Scientist: How does a small protein grip a surface where an exposed strand edge and greasy side chains lie among many acidic ones? The target is a type II toxin-antitoxin HicB family antitoxin from Pelistega suis.

Target sequence: MDILKYRGYEAKIRYSAEDEGLVGEILYINDVIHFFGKNHQEVLLAFHEAVDSYLALCEERGESPNRPFKGSFNIRISPELHKELIRKADHLNISLNQMIASALEQFISHGKH

Starting binder, a 75-residue minibinder: MSILEQLREIFPDASPQEIVREFMREIRRLPGGRGRPVVLKKDEIRAFGVSPEVQAEAVRRAARRRARELRRRAQ

In silico complex, binder last:
């Protein structure tokens, strides 16, 4: 399974015998974007066109494009956990964001083993 | 009725991804539809650079294909 990258978007492609070619889909966004090519060169061109057309559509409508990897998201935690995190960040002389990002990075690294 | 609503009636159990795939399959077989990406955003589905008439024909073709498939299963 190949992962394609372009302008901050990722896509996977797979062979489809039914469609007699390569079917692609853009990953990690809420909008659904598919594209197709008969071979690898054609599907790469289709991927680029899909991203470019999607971004142009969003611009024309004055809408923010859905992006997979802004590095920013909202969570809700208990007030007690929130207090403990703030106190720990202060003790370590780092920002709350820095401490949480480090903890998440560590969790992801442990999960790969 | 919108294209998306029509496709949902044709494929009532299909995921958004499956609906987009079925629509793209018919789009690429019609004039001007080859190589055109398909996007579902909010409550709208479209094939980029493809006329409304060709998109409507793609929906009709999807319906006919689905109907043939269902008849085959009933036999």
């Amino acid at each position: 399974m190949d992962i394609l990258k372009y302008r901050g978007y990722e896509a996977k492609i797979r062979y489809s015998a039914e469609d007699e070619g390569l079917v692609g889909e853009i990953l990690y966004i809420n909008d659904v974007i598919h594209f197709f090519g008969k071979n690898h060169q054609e599907v790469l061109l289709a991927f680029h066109e899909a991203v470019d057309s999607y971004l142009a559509l969003c611009e024309e409508r004055g809408e923010s494009p859905n992006r997979p990897f802004k590095g920013s998201f909202n969570i809700r935690i208990s007030p007690e956990l929130h207090k403990e995190l703030i106190r720990k960040a202060d003790h370590l002389n780092i920002s709350l964001n820095q401490m949480i990002a480090s903890a998440l990075e560590q969790f992801i690294s442990h999960g790969k083993h | 009725m919108s294209i998306l609503e029509q496709l949902r009636e044709i494929f009532p159990d299909a995921s958004p991804q499956e609906i987009v795939r079925e629509f793209m399959r018919e789009i690429r077989r019609l004039p001007g539809g080859r190589g055109r990406p398909v996007v579902l955003k909010k409550d709208e589905i479209r094939a980029f650079g493809v006329s409304p008439e060709v998109q409507a024909e793609a929906v009709r073709r999807a319906a006919r294909r689905r109907a043939r498939e269902l008849r085959r299963r009933a036999q």

Colleague: All structures and outcomes here are computed predictions, and real binding may differ. The binder pairs its first strand with the target's edge strand and lays its second helix alongside. Each round is compared with the reference, the best design so far.

Scientist: The binder's R46 sits in its second strand, near the like-charged target R61. Is R46→D predicted to bind more strongly or more weakly?

Colleague: Neither, so the reference stays. D46 finds no lasting partner, suggesting that the repulsion costs little.

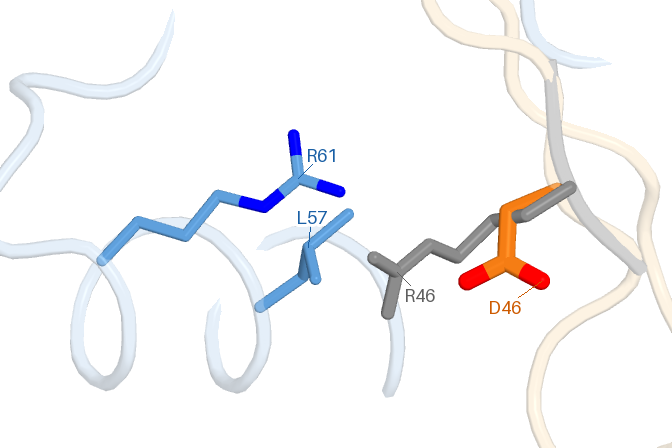
R46→D near target L57 and R61, with the old side chain gray, the new one orange and target residues blue. Here and below, any dashes link polar atoms that lie close in one sampled model; the text counts only contacts that most of the models share.

Scientist: V38, in the binder's first strand, pairs backbones with target H34. What is expected of V38→T?

Colleague: Likely comparable, and it is not kept. Threonine, also branched and suited to strands, preserves that hydrogen bond.

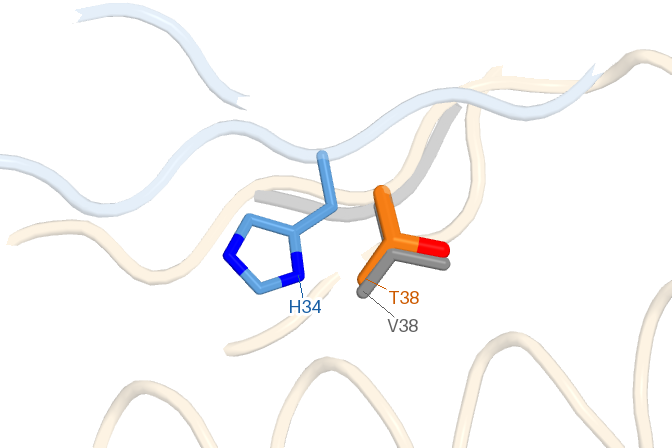
V38→T beside target H34.

Scientist: In the binder's second helix, Q17 touches target V32, and M24 touches target H34, F35 and F36. Which way does Q17→S + M24→I shift predicted affinity?

Colleague: Upward, and this becomes the reference. S17 hydrogen-bonds to target H34, while I24 stays against H34 and F35. Shorter side chains may seat the helix better, though I cannot separate their contributions.

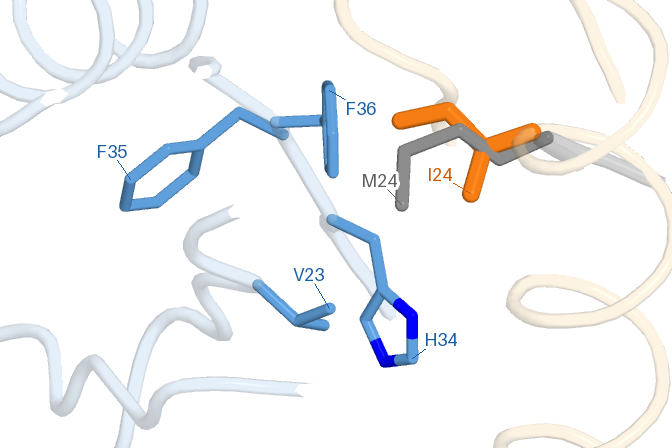
M24→I with target V23, H34, F35 and F36.

Scientist: The binder's helical R21 now forms a salt bridge with target D19, close to target R14. Its loop residue F48 rests on target S53 and L57. Would R21→K + F48→H be expected to outcompete the reference?

Colleague: No, it would plausibly lose. H48 keeps both contacts, but K21 gives up the bridge while remaining near R14. Binder R36 also loses its bridge to target E49. Weaker charge pairing may be responsible.

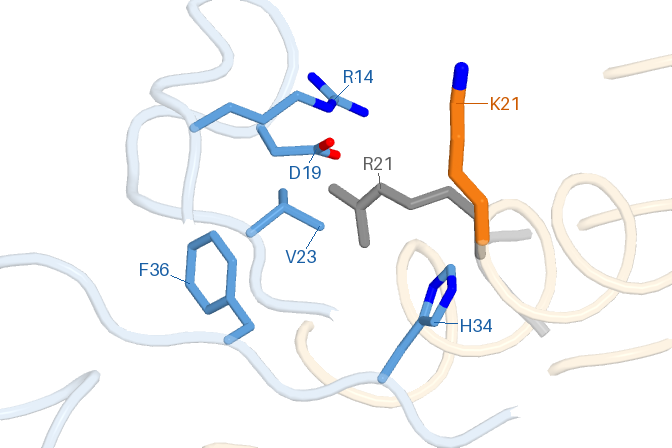
R21→K with target R14, D19, V23, H34 and F36.

Scientist: From those same starting contacts, is R21→M + F48→G stronger or weaker in the prediction?

Colleague: Weaker, so neither pair is kept. M21 lies against target V23 and H34, and G48 has no stable contact. Both pairs lack the arginine's bridge to D19, a possible common cause, but both also alter position 48.

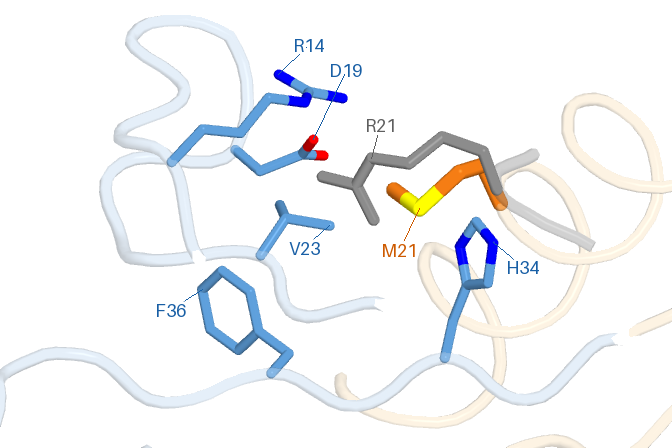
R21→M with target R14, D19, V23, H34 and F36.

Scientist: V39, in the binder's first strand, touches target I33. What is the expected outcome of V39→I?

Colleague: Likely improved, and it joins the reference. I39 holds I33 and also reaches S53 and Y54 on the target's helix. The extra carbon probably fills space between strand and helix.

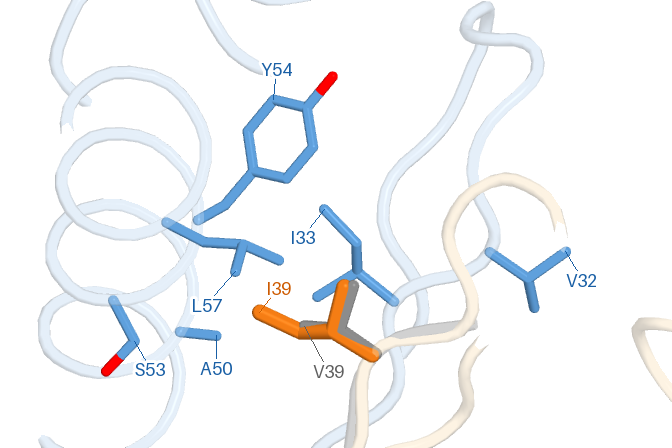
V39→I with target V32, I33, A50, S53, Y54 and L57.

Scientist: The binder's helical R28 touches target F36 and engages target D19 through a salt bridge and a hydrogen bond to its backbone. Where does R28→Q move predicted affinity?

Colleague: Upward, so it is carried forward. Q28 retains only F36, but binder R25 now leans on D19, and binder R29 hydrogen-bonds to the backbone of target E18. Removing one of several crowded arginines may let the others settle.

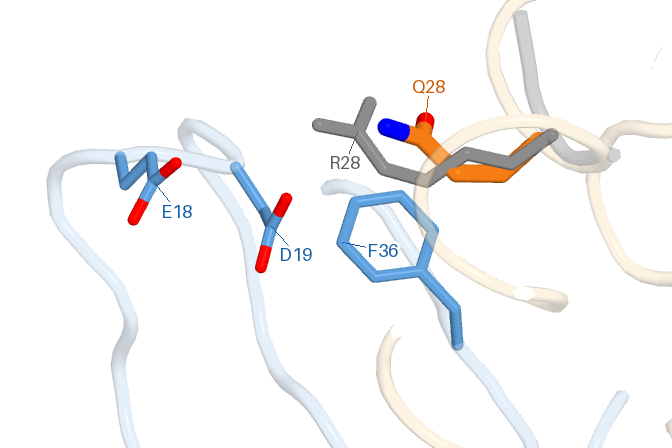
R28→Q with target E18, D19 and F36.

Scientist: K41, in the binder's first strand, lies against target D31, L57 and C58 and bridges to D31 and E63. Binder F48 still touches target S53 and L57. Would K41→E + F48→L outcompete the reference in the model?

Colleague: No, it would plausibly lose badly. E41 pairs with target R61 but faces the acidic D31 and E63, while L48 keeps only S53. Contacts also fade at binder R34 and P37. I suspect the charge reversal, though it is not tested alone.

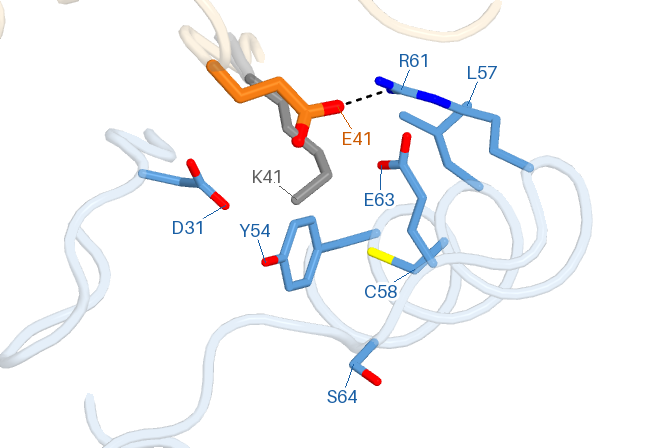
K41→E with target D31, Y54, L57, C58, R61, E63 and S64.

Scientist: Binder Q28 rests on target F36, and the binder's loop residue G35 grazes target F36, A46 and E49. Is Q28→M + G35→F predicted to be stronger or weaker?

Colleague: Weaker, and it is dropped. M28 touches target D19 and F36, and the new phenylalanine reaches target F36, G37, K38 and E42. These added contacts do not explain the decline; perhaps the loop needs glycine's flexibility.

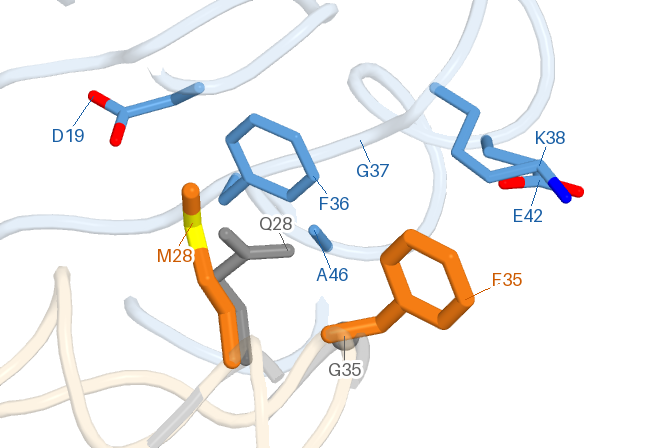
Q28→M + G35→F with target D19, F36, G37, K38, E42 and A46.

Scientist: The binder's strand residue L40 pairs backbones with target V32 and also nestles against it. What is expected of L40→M?

Colleague: Likely comparable, so leucine stays. M40 loses the packing but keeps the hydrogen bond, which may matter more.

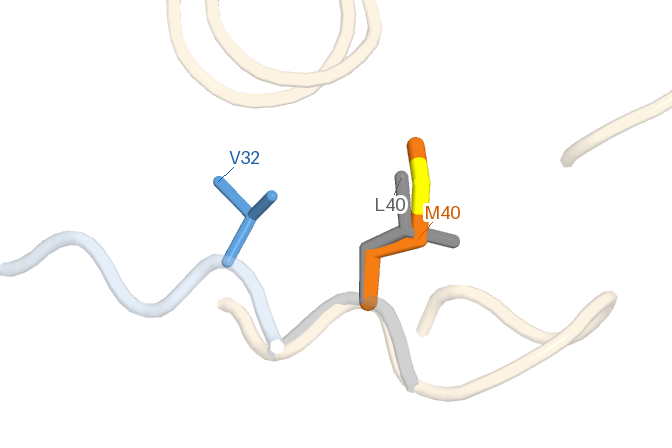
L40→M beside target V32.

Scientist: Back to the binder's F48, on target S53 and L57. Which way does F48→Y shift predicted affinity?

Colleague: Neither way, and the reference stands. Tyrosine's ring covers the same residues, and its hydroxyl apparently adds nothing.

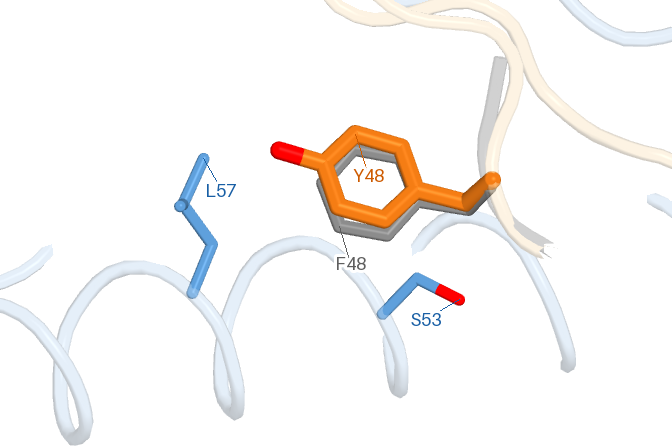
F48→Y with target S53 and L57.

Scientist: Would F48→Q, with no ring over those residues, be expected to outcompete the reference?

Colleague: Plausibly not; they look evenly matched, so phenylalanine stays. Q48 touches only target S53, suggesting that the L57 contact is dispensable here.

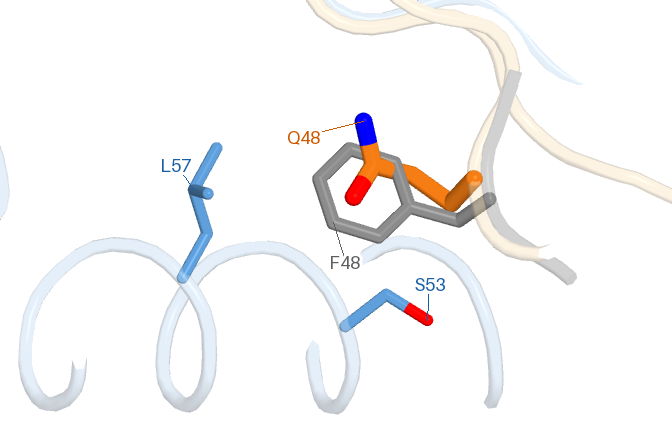
F48→Q with target S53 and L57.

Scientist: The binder's helical V20 sits against target V32 and H34. Is V20→Y stronger or weaker in the prediction?

Colleague: Much weaker, and it is discarded. Y20 keeps both contacts and hydrogen-bonds to the H34 backbone. However, binder S17 loses its bond to target H34, I24 leaves target F35, and R25 no longer leans on target D19. The bulky ring probably displaces the helix.

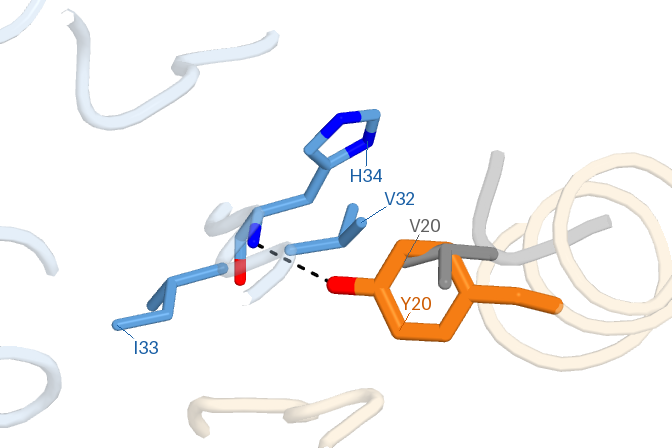
V20→Y with target V32, I33 and H34.

Scientist: The binder's loop residue R34 bridges to target E42 while touching the like-charged target K38. What is expected of R34→E?

Colleague: Likely comparable, and it is not adopted. E34 bridges to K38 instead, so this spot seems to offer either charge a partner.

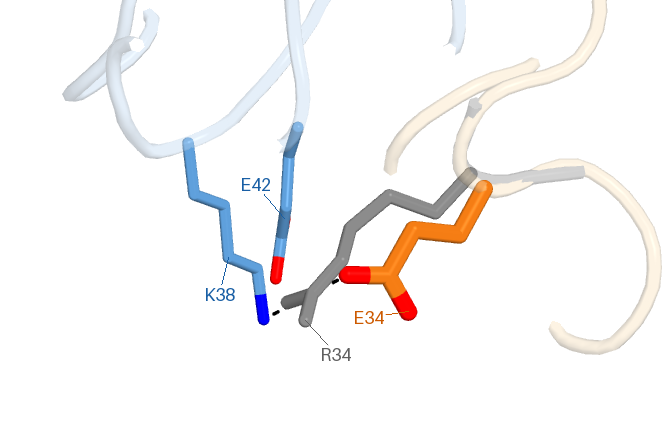
R34→E with target K38 and E42.

Scientist: Binder K41 again, bridging to target D31 and E63 and touching L57 and C58. Where does K41→P move predicted affinity?

Colleague: Sharply downward, so lysine stays. P41 touches only target L57, and binder S17 loses its bond to target H34. Like glutamate, proline forfeits both acidic partners, and it may also distort the strand.

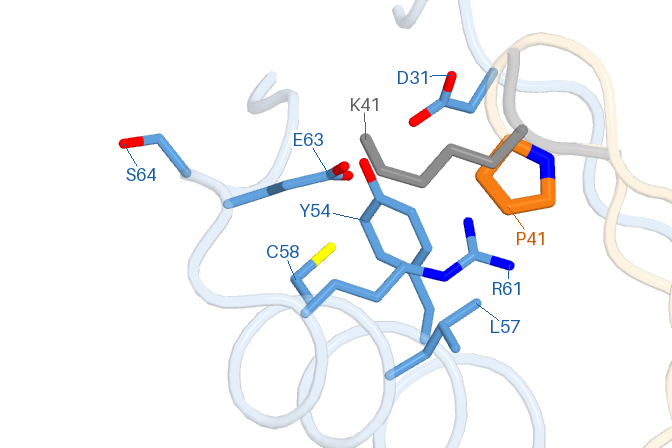
K41→P with target D31, Y54, L57, C58, R61, E63 and S64.

Scientist: E44, in the binder's second strand, bridges to target R61. Would E44→N outcompete the reference in the model?

Colleague: Plausibly not; they look level, and the reference holds. N44 hardly reaches R61, so that bridge seems to contribute little.

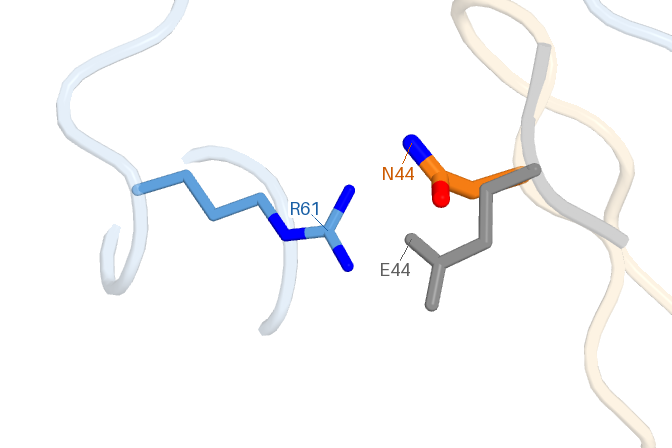
E44→N beside target R61.

Scientist: Binder I24 lies on target H34 and F35, and binder E44 retains its bridge to target R61. Is I24→Y + E44→Q predicted to be stronger or weaker?

Colleague: Far weaker, and it is set aside. Q44 touches and hydrogen-bonds to R61, while Y24 shifts onto target F36. Binder S17 loses its bond to target H34, and R25 its packing against target D19. Since asparagine is tolerated at 44, tyrosine's bulk is the likelier cause.

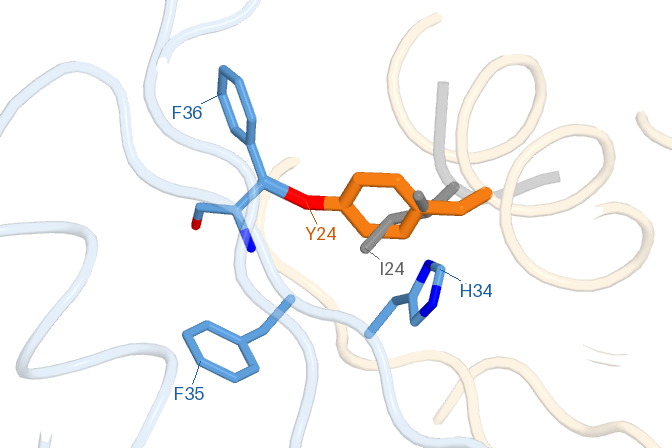
I24→Y with target H34, F35 and F36.

Scientist: The binder's loop residue K42 bridges to target E63. What is expected of K42→R?

Colleague: Likely comparable, so lysine remains. Arginine makes the same bridge, and either positive group seems to serve.

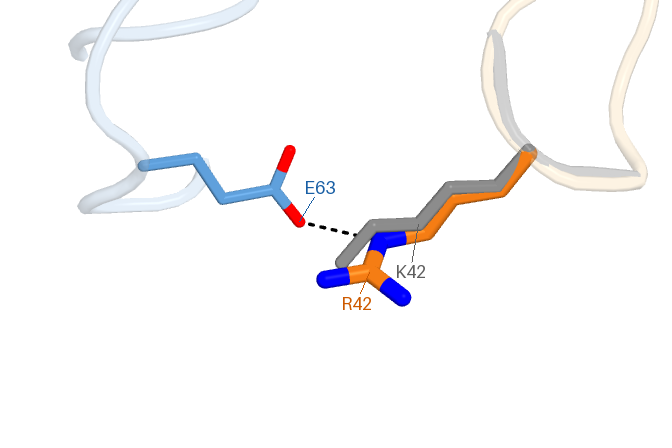
K42→R beside target E63.

Scientist: And F48→I, at the binder's contact with target S53 and L57? Which way does predicted affinity go?

Colleague: Neither way, and it is not kept. I48 touches only S53, and binder R34 stops resting on target K38. As with glutamine, the ring appears optional.

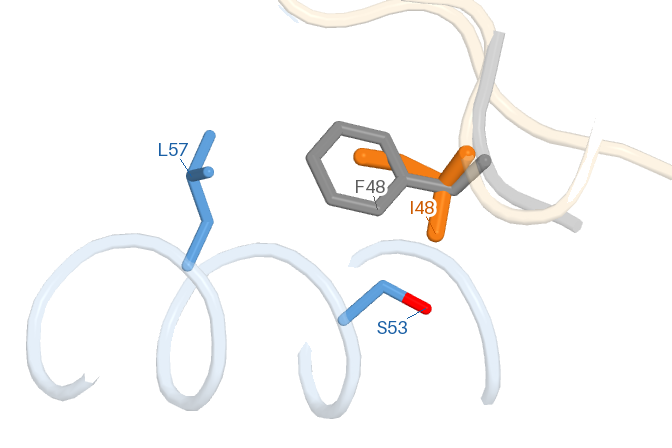
F48→I with target S53 and L57.

Scientist: Which design comes out best overall?

Colleague: The one carrying Q17→S + M24→I + V39→I + R28→Q. It is predicted to bind far better than the start, with a confidently modelled interface.

Final sequence: MSILEQLREIFPDASPSEIVREFIREIQRLPGGRGRPVILKKDEIRAFGVSPEVQAEAVRRAARRRARELRRRAQ

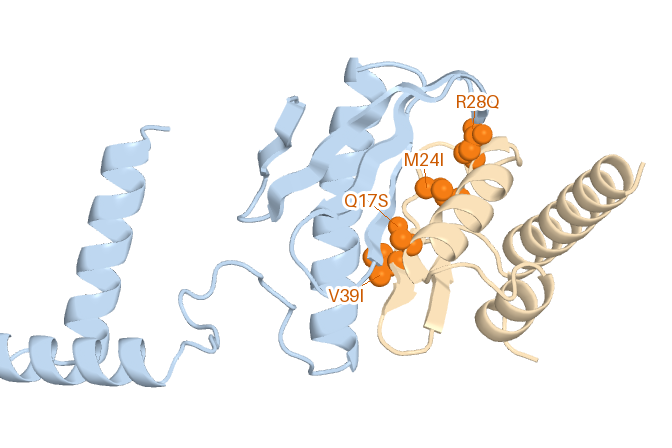
The final complex, with the target pale blue, the binder pale orange and the side chains that differ from the start as orange spheres.

Scientist: So what does this target want from a binder?

Colleague: The predictions favor a strand whose positions 38 and 40 pair backbones with target H34 and V32. Isoleucine at 39 reaches target I33, S53 and Y54, and lysine at 41 meets target D31 and E63.

On the binder's helix, they favor compact side chains against the target's strand: serine at 17, valine at 20 and isoleucine at 24. Arginines at 21, 25 and 29 serve target E18 and D19, with neutral glutamine at 28. Binder positions 34, 42, 44, 46 and 48 tolerate the single mutations tried.

They disfavor tyrosine at 20 and proline at 41. On the less certain evidence of paired mutations, they also disfavor tyrosine at 24, an acid at 41, replacing R21, and methionine at 28 together with phenylalanine at 35.